# Recognizing the strand surface of LSm3

An exposed β-sheet poses a mixed chemical problem: backbone groups at its edge need hydrogen-bond partners, while its face presents greasy side chains close to charged ones. The site studied here lay on the strands of U6 snRNA-associated Sm-like protein LSm3, from Protostomia, and the binder was a 65-residue miniprotein. All structures and changes in binding described below were predicted by computation, not observed in experiments.

Target sequence: MADDQEQQAPVQNVEEPLDLIRLSLDERIYVKMRNERELRGRLNAYDQHLNMILGDVEETVTTVEIDEETFEEIYKTTKRNIPMLFVRGDGVILVSPPMRTGT

Starting binder: QKKKYKTISFAELLKLFKRLMKKSGSREELKKEFREFLKKYNIDFEEDDESFDDFFEFMLRLAKQ

A model of the two together, with the target as the first chain:
Amino acid sequence: MADDQEQQAPVQNVEEPLDLIRLSLDERIYVKMRNERELRGRLNAYDQHLNMILGDVEETVTTVEIDEETFEEIYKTTKRNIPMLFVRGDGVILVSPPMRTGT
Amino acid sequence: QKKKYKTISFAELLKLFKRLMKKSGSREELKKEFREFLKKYNIDFEEDDESFDDFFEFMLRLAKQ
Repeated sequence: MADDQEQQAPVQNVEEPLDLIRLSLDERIYVKMRNERELRGRLNAYDQHLNMILGDVEETVTTVEIDEETFEEIYKTTKRNIPMLFVRGDGVILVSPPMRTGT
Repeated sequence: QKKKYKTISFAELLKLFKRLMKKSGSREELKKEFREFLKKYNIDFEEDDESFDDFFEFMLRLAKQ
């Protein structure tokens, strides 16, 4: 029984994610990219390859460093605001619909 | 006059792209004009020329709808 739990799974059944993305058009969404890059922005357009146009984007890039004195993990984030961003689908790990809180 | 650079909505961008398509005589001319337009409005596309090519093709597909 060959059993490697590390799955780099470029999943080939992404049809359902496209349905969820279609419902998120004109909504603010969360996009997790590779390289510890996260995007929050309004979904203006997309295609079947998850290429997307996001508007009013907040980009967050996170790096981890080790404090040489305490050996603690130090998370450093860099944020920038991007008025319009074209996102290549081949770098997308996860797309989440907007979070809704009760009002 | 502090606000010399204007943001553009995606709807306005697509409308302008469709206008460029009608007046451009070739795909290469359209591509060149679109790239110049993106610089004017500070629209961020990924790091390299391959990302621009993907963006251009994306806009072409949307404009044909």

The binder initially met the target with F10 on its first helix, a loop around D44, and one face of its third helix. Each candidate was made from the parent sequence, the best design up to that point, and its edits were carried forward only where stated.

## The loop and the third helix

The first candidate combined D44F and F58D. Binder D44 had formed a salt bridge with target R80, touched I82 and L85, and paired its backbone with M84 and F86. Binder F58 had covered a broad target patch of A45, Y46, D47, N51, I53 and F86. Computed binding went down sharply. The binder could no longer be placed reliably, and the blame could not be divided between the edits.

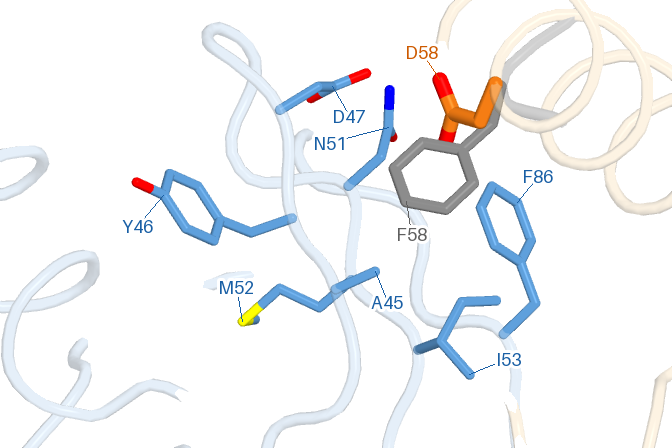
F58D laid onto the parent's pose near target A45, Y46, D47, N51, I53 and F86, with the old side chain gray, the new one orange and target residues blue. The close-ups each come from a single predicted structure, whose polar contacts are dashed; only those that persist from model to model count as bonds in the text.

I43K put a charge on a loop residue that had rested against target M84. The modelled interaction got weaker. The lysine found no lasting partner, and although binder L13 reached M84, binder D44 lost its backbone bond to M84 and its packing on I82 and L85. The isoleucine probably helped seat the loop.

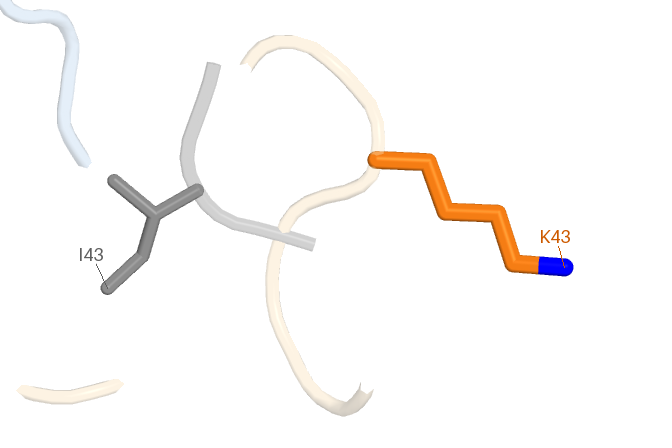
I43K, with the old binder laid onto the new pose and no target residue near enough to draw.

Next came I8F with F58D, altering a loop residue that grazed target M84 and the ring covering the broad patch. The predicted effect was negative. In an altered pose, binder F8 only brushed target N44 and A45, and D58 touched F86 alone. A carboxylate plausibly suited this partly greasy, partly acidic patch poorly, though it was not tested separately.

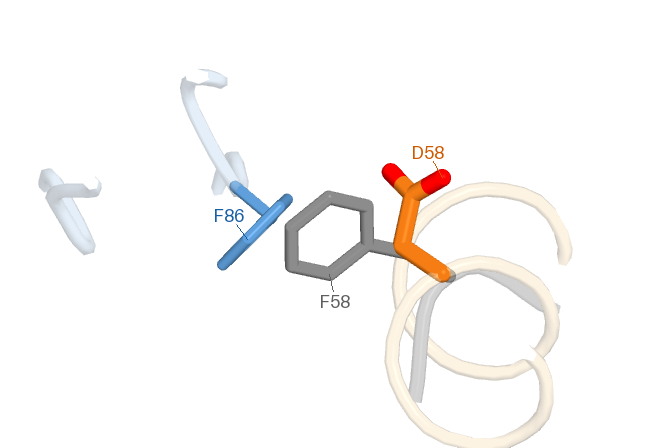
F58D beside target F86, with the old binder laid onto the new pose.

D54A trimmed a third-helix residue that had touched target F86 and formed a salt bridge with R88. Computed binding went up, and the edit entered the parent sequence. Alanine kept the F86 contact without the bridge. Its preference for helices, or the removal of a charge beside an aromatic ring, may have outweighed the lost ion pair.

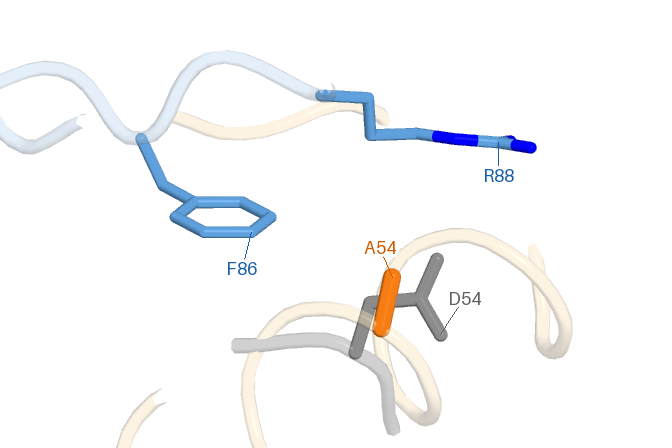
D54A with target F86 and R88.

## The rim near target M84

I8W enlarged the binder residue that skimmed target M84. The modelled interaction weakened. Tryptophan made the same marginal contact, so the contacts did not explain the loss.

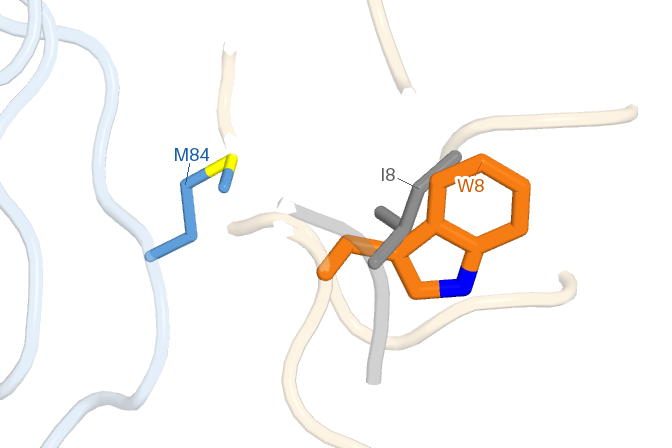
I8W beside target M84.

I8P replaced the same isoleucine at the fringe of target M84. The predicted effect was positive, and proline was kept. It too scarcely reached M84; because proline restricts the backbone, the benefit may have come from the shape or stiffness of its loop.

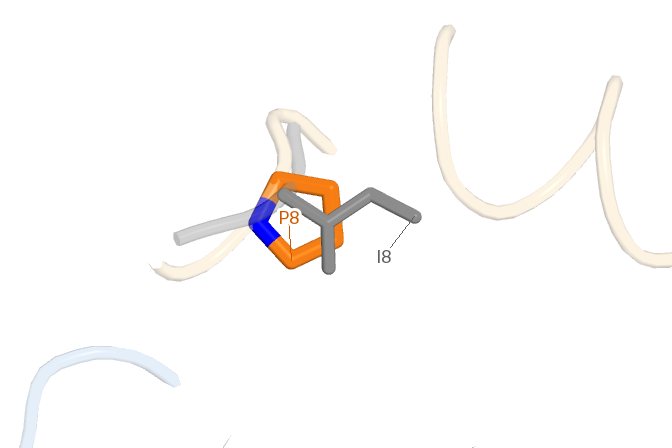
I8P, with no target residue close enough to show.

## The sheet face around target I53 and F86

F55H changed a binder ring that lay against target I53 and F86. Computed binding stayed about level, and the parent sequence stood. Histidine touched target F86, V87 and R88 instead. Binder L13, F34 and L38 gained contact with F86 as F45 and A54 lost it, suggesting a repacking in which gains offset losses.

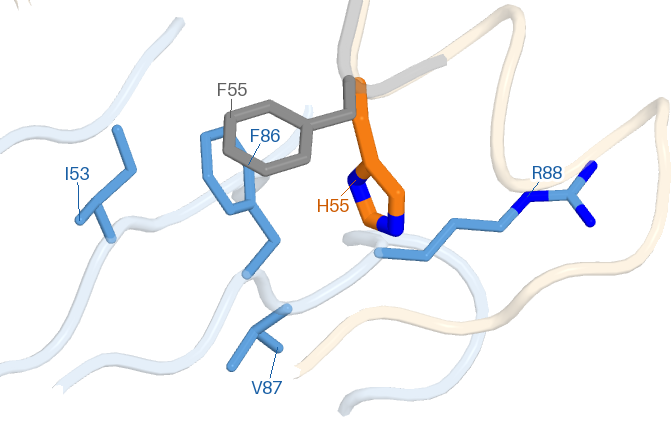
F55H among target I53, F86, V87 and R88.

F58N placed a small amide where the binder's phenylalanine had spanned the broad patch. The modelled interaction became much weaker, and no dependable pose emerged. This single edit suggested that nonpolar cover at position 58 mattered.

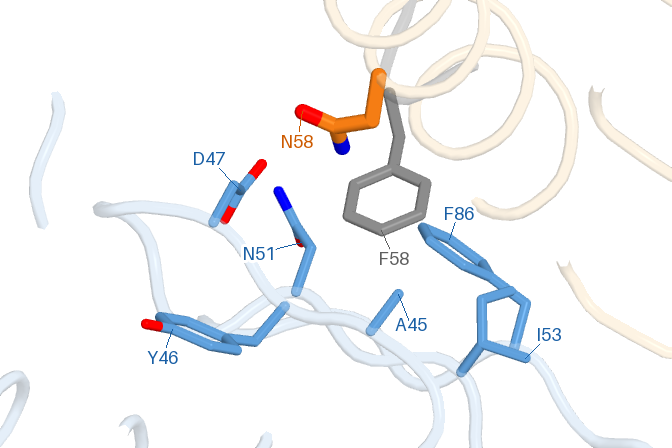
F58N laid onto the parent's pose, near target A45, Y46, D47, N51, I53 and F86.

F10D was paired with D44I. Binder F10 had touched target N44, A45 and I53, while D44 held its packing and backbone bonds but by now lacked the R80 bridge. Computed binding fell. Binder I44 preserved the loop's contacts, whereas D10 reached only target N44, and binder F55 lost I53. The missing ring at position 10 seemed the likelier cause.

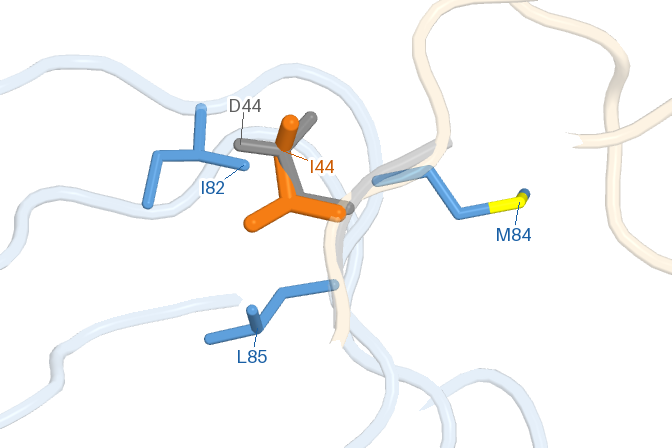
D44I with target I82, M84 and L85.

E50Y and F58V changed a binder glutamate that just reached target R88 and the ring on the broad patch. The predicted effect was roughly neutral, and neither was kept. Valine retained only target D47 and I53, while tyrosine hydrogen-bonded to N51 and leaned on R88. Elsewhere, packing on target M84 and R88 grew, but salt bridges to R37 and D47 disappeared. The new contacts may have compensated for the smaller side chain at 58.

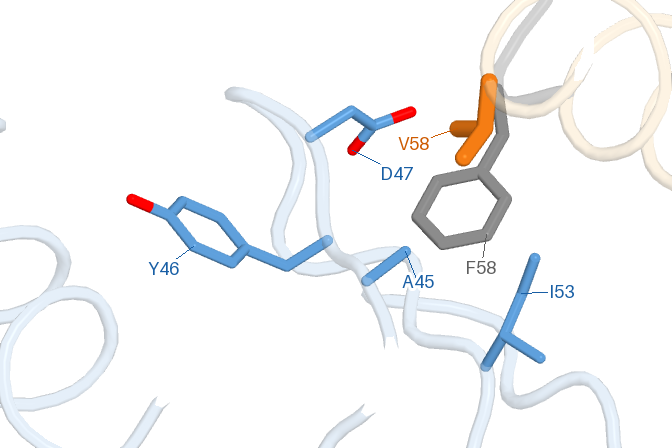
F58V near target A45, Y46, D47 and I53, with the old binder laid onto the new pose.

F55Y and F58Y added a hydroxyl to each of the binder rings that shared target I53 and F86. Computed binding dropped steeply. Y55 traded target I53 for R88, and Y58 left A45 and F86 while hydrogen-bonding to the Y46 backbone. That bond apparently could not repay the cost of fitting polar groups into a greasy contact.

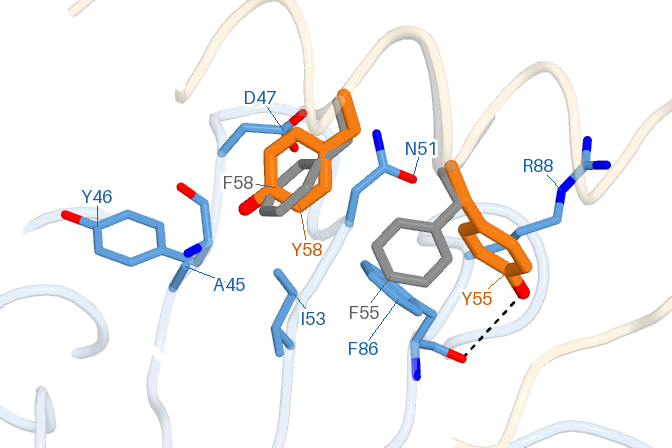
F55Y and F58Y with target A45, Y46, D47, N51, I53, F86 and R88.

Another candidate joined S51R to F58L. Binder S51 had touched and hydrogen-bonded to target R88, and F58 had lain across the broad patch. The predicted effect was strongly negative. Arginine contacted target F86 and R88, leucine touched only I53, and binder D44 lost its backbone pairing. Repulsion between the arginines may have helped unseat the loop.

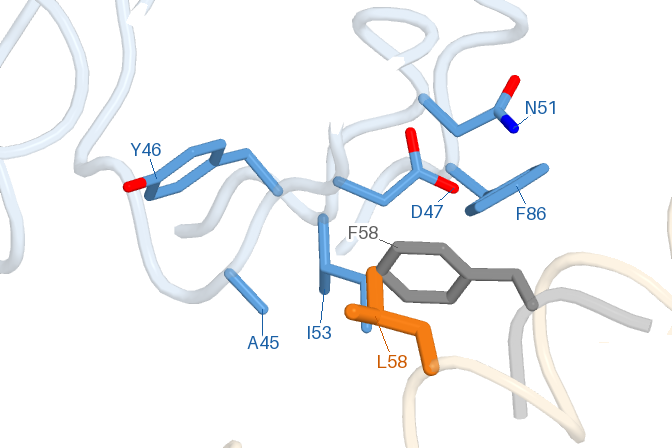
F58L near target A45, Y46, D47, N51, I53 and F86.

## The strand edge and its surroundings

D44V altered the loop residue that touched target I82 and L85 and paired with M84 and F86. Computed binding hardly moved, so aspartate stayed. Valine made the same contacts, consistent with an attachment that relied mainly on the backbone.

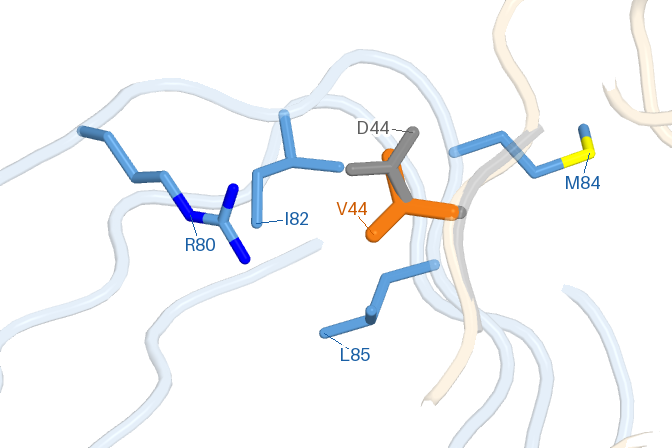
D44V with target R80, I82, M84 and L85.

N42D and E46S flanked that position: binder N42 had brushed target M84, and E46 had formed a salt bridge with target R37. The modelled interaction got weaker. Neither replacement held a stable contact. Loss of the bridge was a plausible cause, although the new charge at 42 could also have contributed.

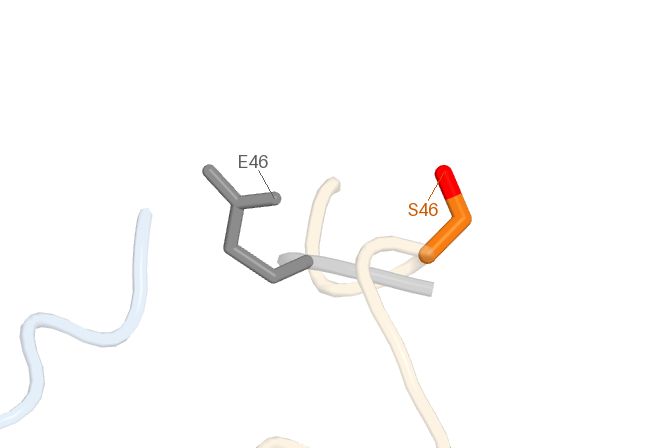
E46S, with the old binder laid onto the new pose and no target residue within drawing range.

D44H came with F45Y. Binder D44 had lain along the target strand from I82 to F86, and F45 had rested on F86. Computed binding rose, and both edits joined the parent sequence. The new residues kept the same partners, so the contacts revealed neither the reason nor which edit helped.

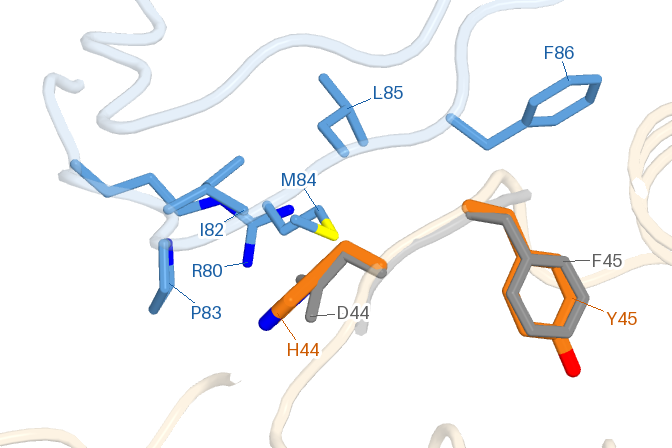
D44H and F45Y beside target R80, I82, P83, M84, L85 and F86.

I43V shortened the binder side chain resting on target M84. The modelled interaction was essentially unchanged, and isoleucine remained. Valine still touched M84, suggesting that a smaller nonpolar group sufficed where lysine had not.

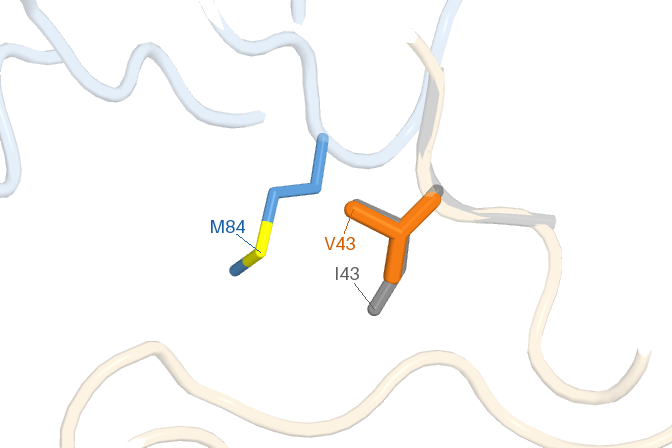
I43V against target M84.

## The second and third helices

E36K reversed a charge on the binder's second helix, at a position without persistent target contact. The predicted effect was about neutral, and the edit was dropped. Lysine likewise found no partner, as expected away from the interface.

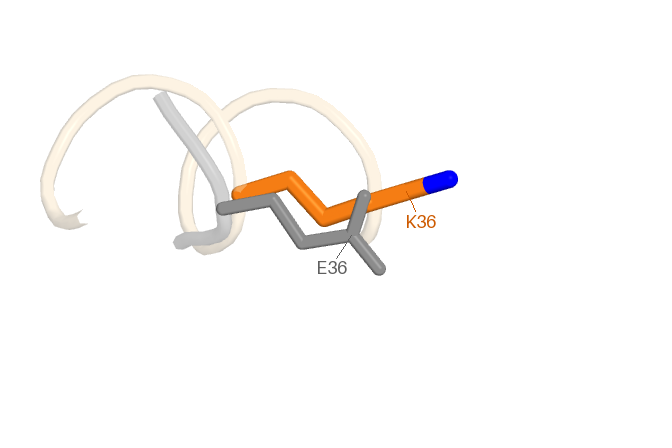
E36K, with no target residue near enough to appear.

H44V and F55W changed the binder's strand-pairing residue and its ring on target I53 and F86. Computed binding went down by a large margin. Tryptophan kept those partners and valine still touched target I82 and L85, but the backbone bonds vanished and binder Y45 left F86. Since valine had been tolerated in an earlier parent, the bulky indole may have pried the loop away.

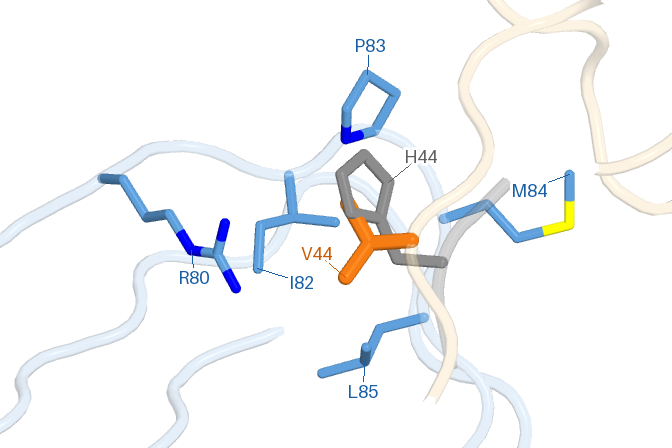
H44V with target R80, I82, P83, M84 and L85.

S51T was combined with F58L, replacing the binder serine bonded to target R88 and the phenylalanine on the broad patch. The modelled interaction got stronger, and both edits were kept. Threonine lay against target F86 and R88 without the hydrogen bond, leucine touched only I53, and binder L13 gained M84. The contrast with S51R and F58L suggested that threonine suited this spot better than arginine, although the parent sequences also differed and neither edit was tested alone.

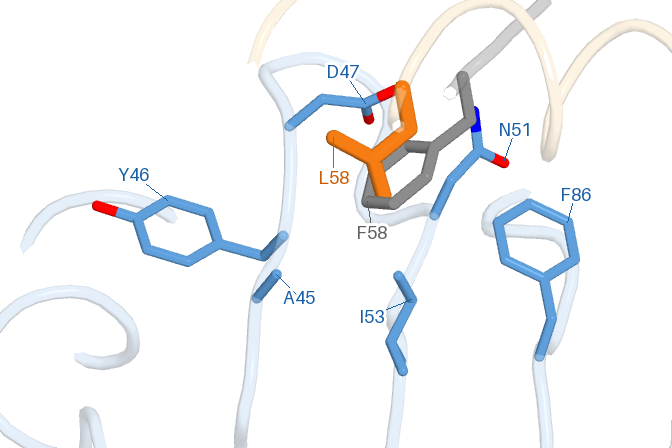
F58L among target A45, Y46, D47, N51, I53 and F86.

## What the site asked of a binder

That candidate was the best overall, carrying I8P, D44H, F45Y, S51T, D54A and F58L. Its computed binding was far stronger than at the start, and its interface was predicted with confidence.

Final binder: QKKKYKTPSFAELLKLFKRLMKKSGSREELKKEFREFLKKYNIHYEEDDETFDAFFELMLRLAKQ

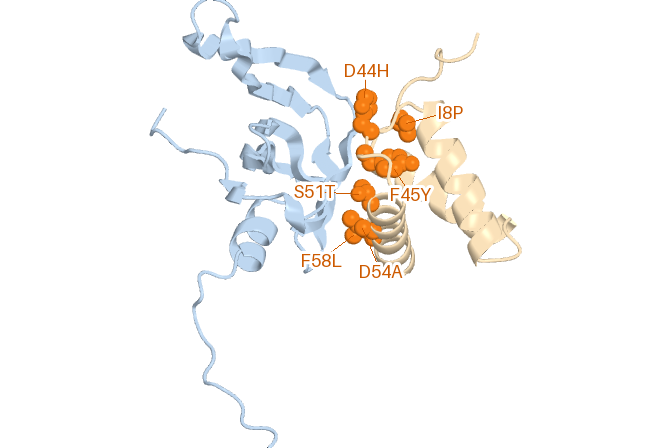
The final complex, with the target pale blue, the binder pale orange and side chains that differ from the start as orange spheres.

The predictions favored a binder loop paired through the backbone of position 44 with target M84 and F86. Several side chains fitted there, with histidine beside Y45 doing best, supported by isoleucine or valine at 43 against M84. On the sheet face they favored nonpolar cover of target I53, from phenylalanines at binder positions 10 and 55 and a hydrophobic residue at 58, where leucine served in company with T51. Alanine was preferred to aspartate at 54, beside target F86, and proline did best at 8. Charges completed the rim, with binder E50 and R61 bridging to target R88 and D47.

The predictions disfavored lysine at 43 and small polar residues at 58. On the less certain evidence of paired edits, they also argued against aspartate at 10, arginine at 51, tryptophan at 55, tyrosines at both 55 and 58, and N42D with E46S. Every candidate that lost backbone pairing at the strand edge also lost computed binding.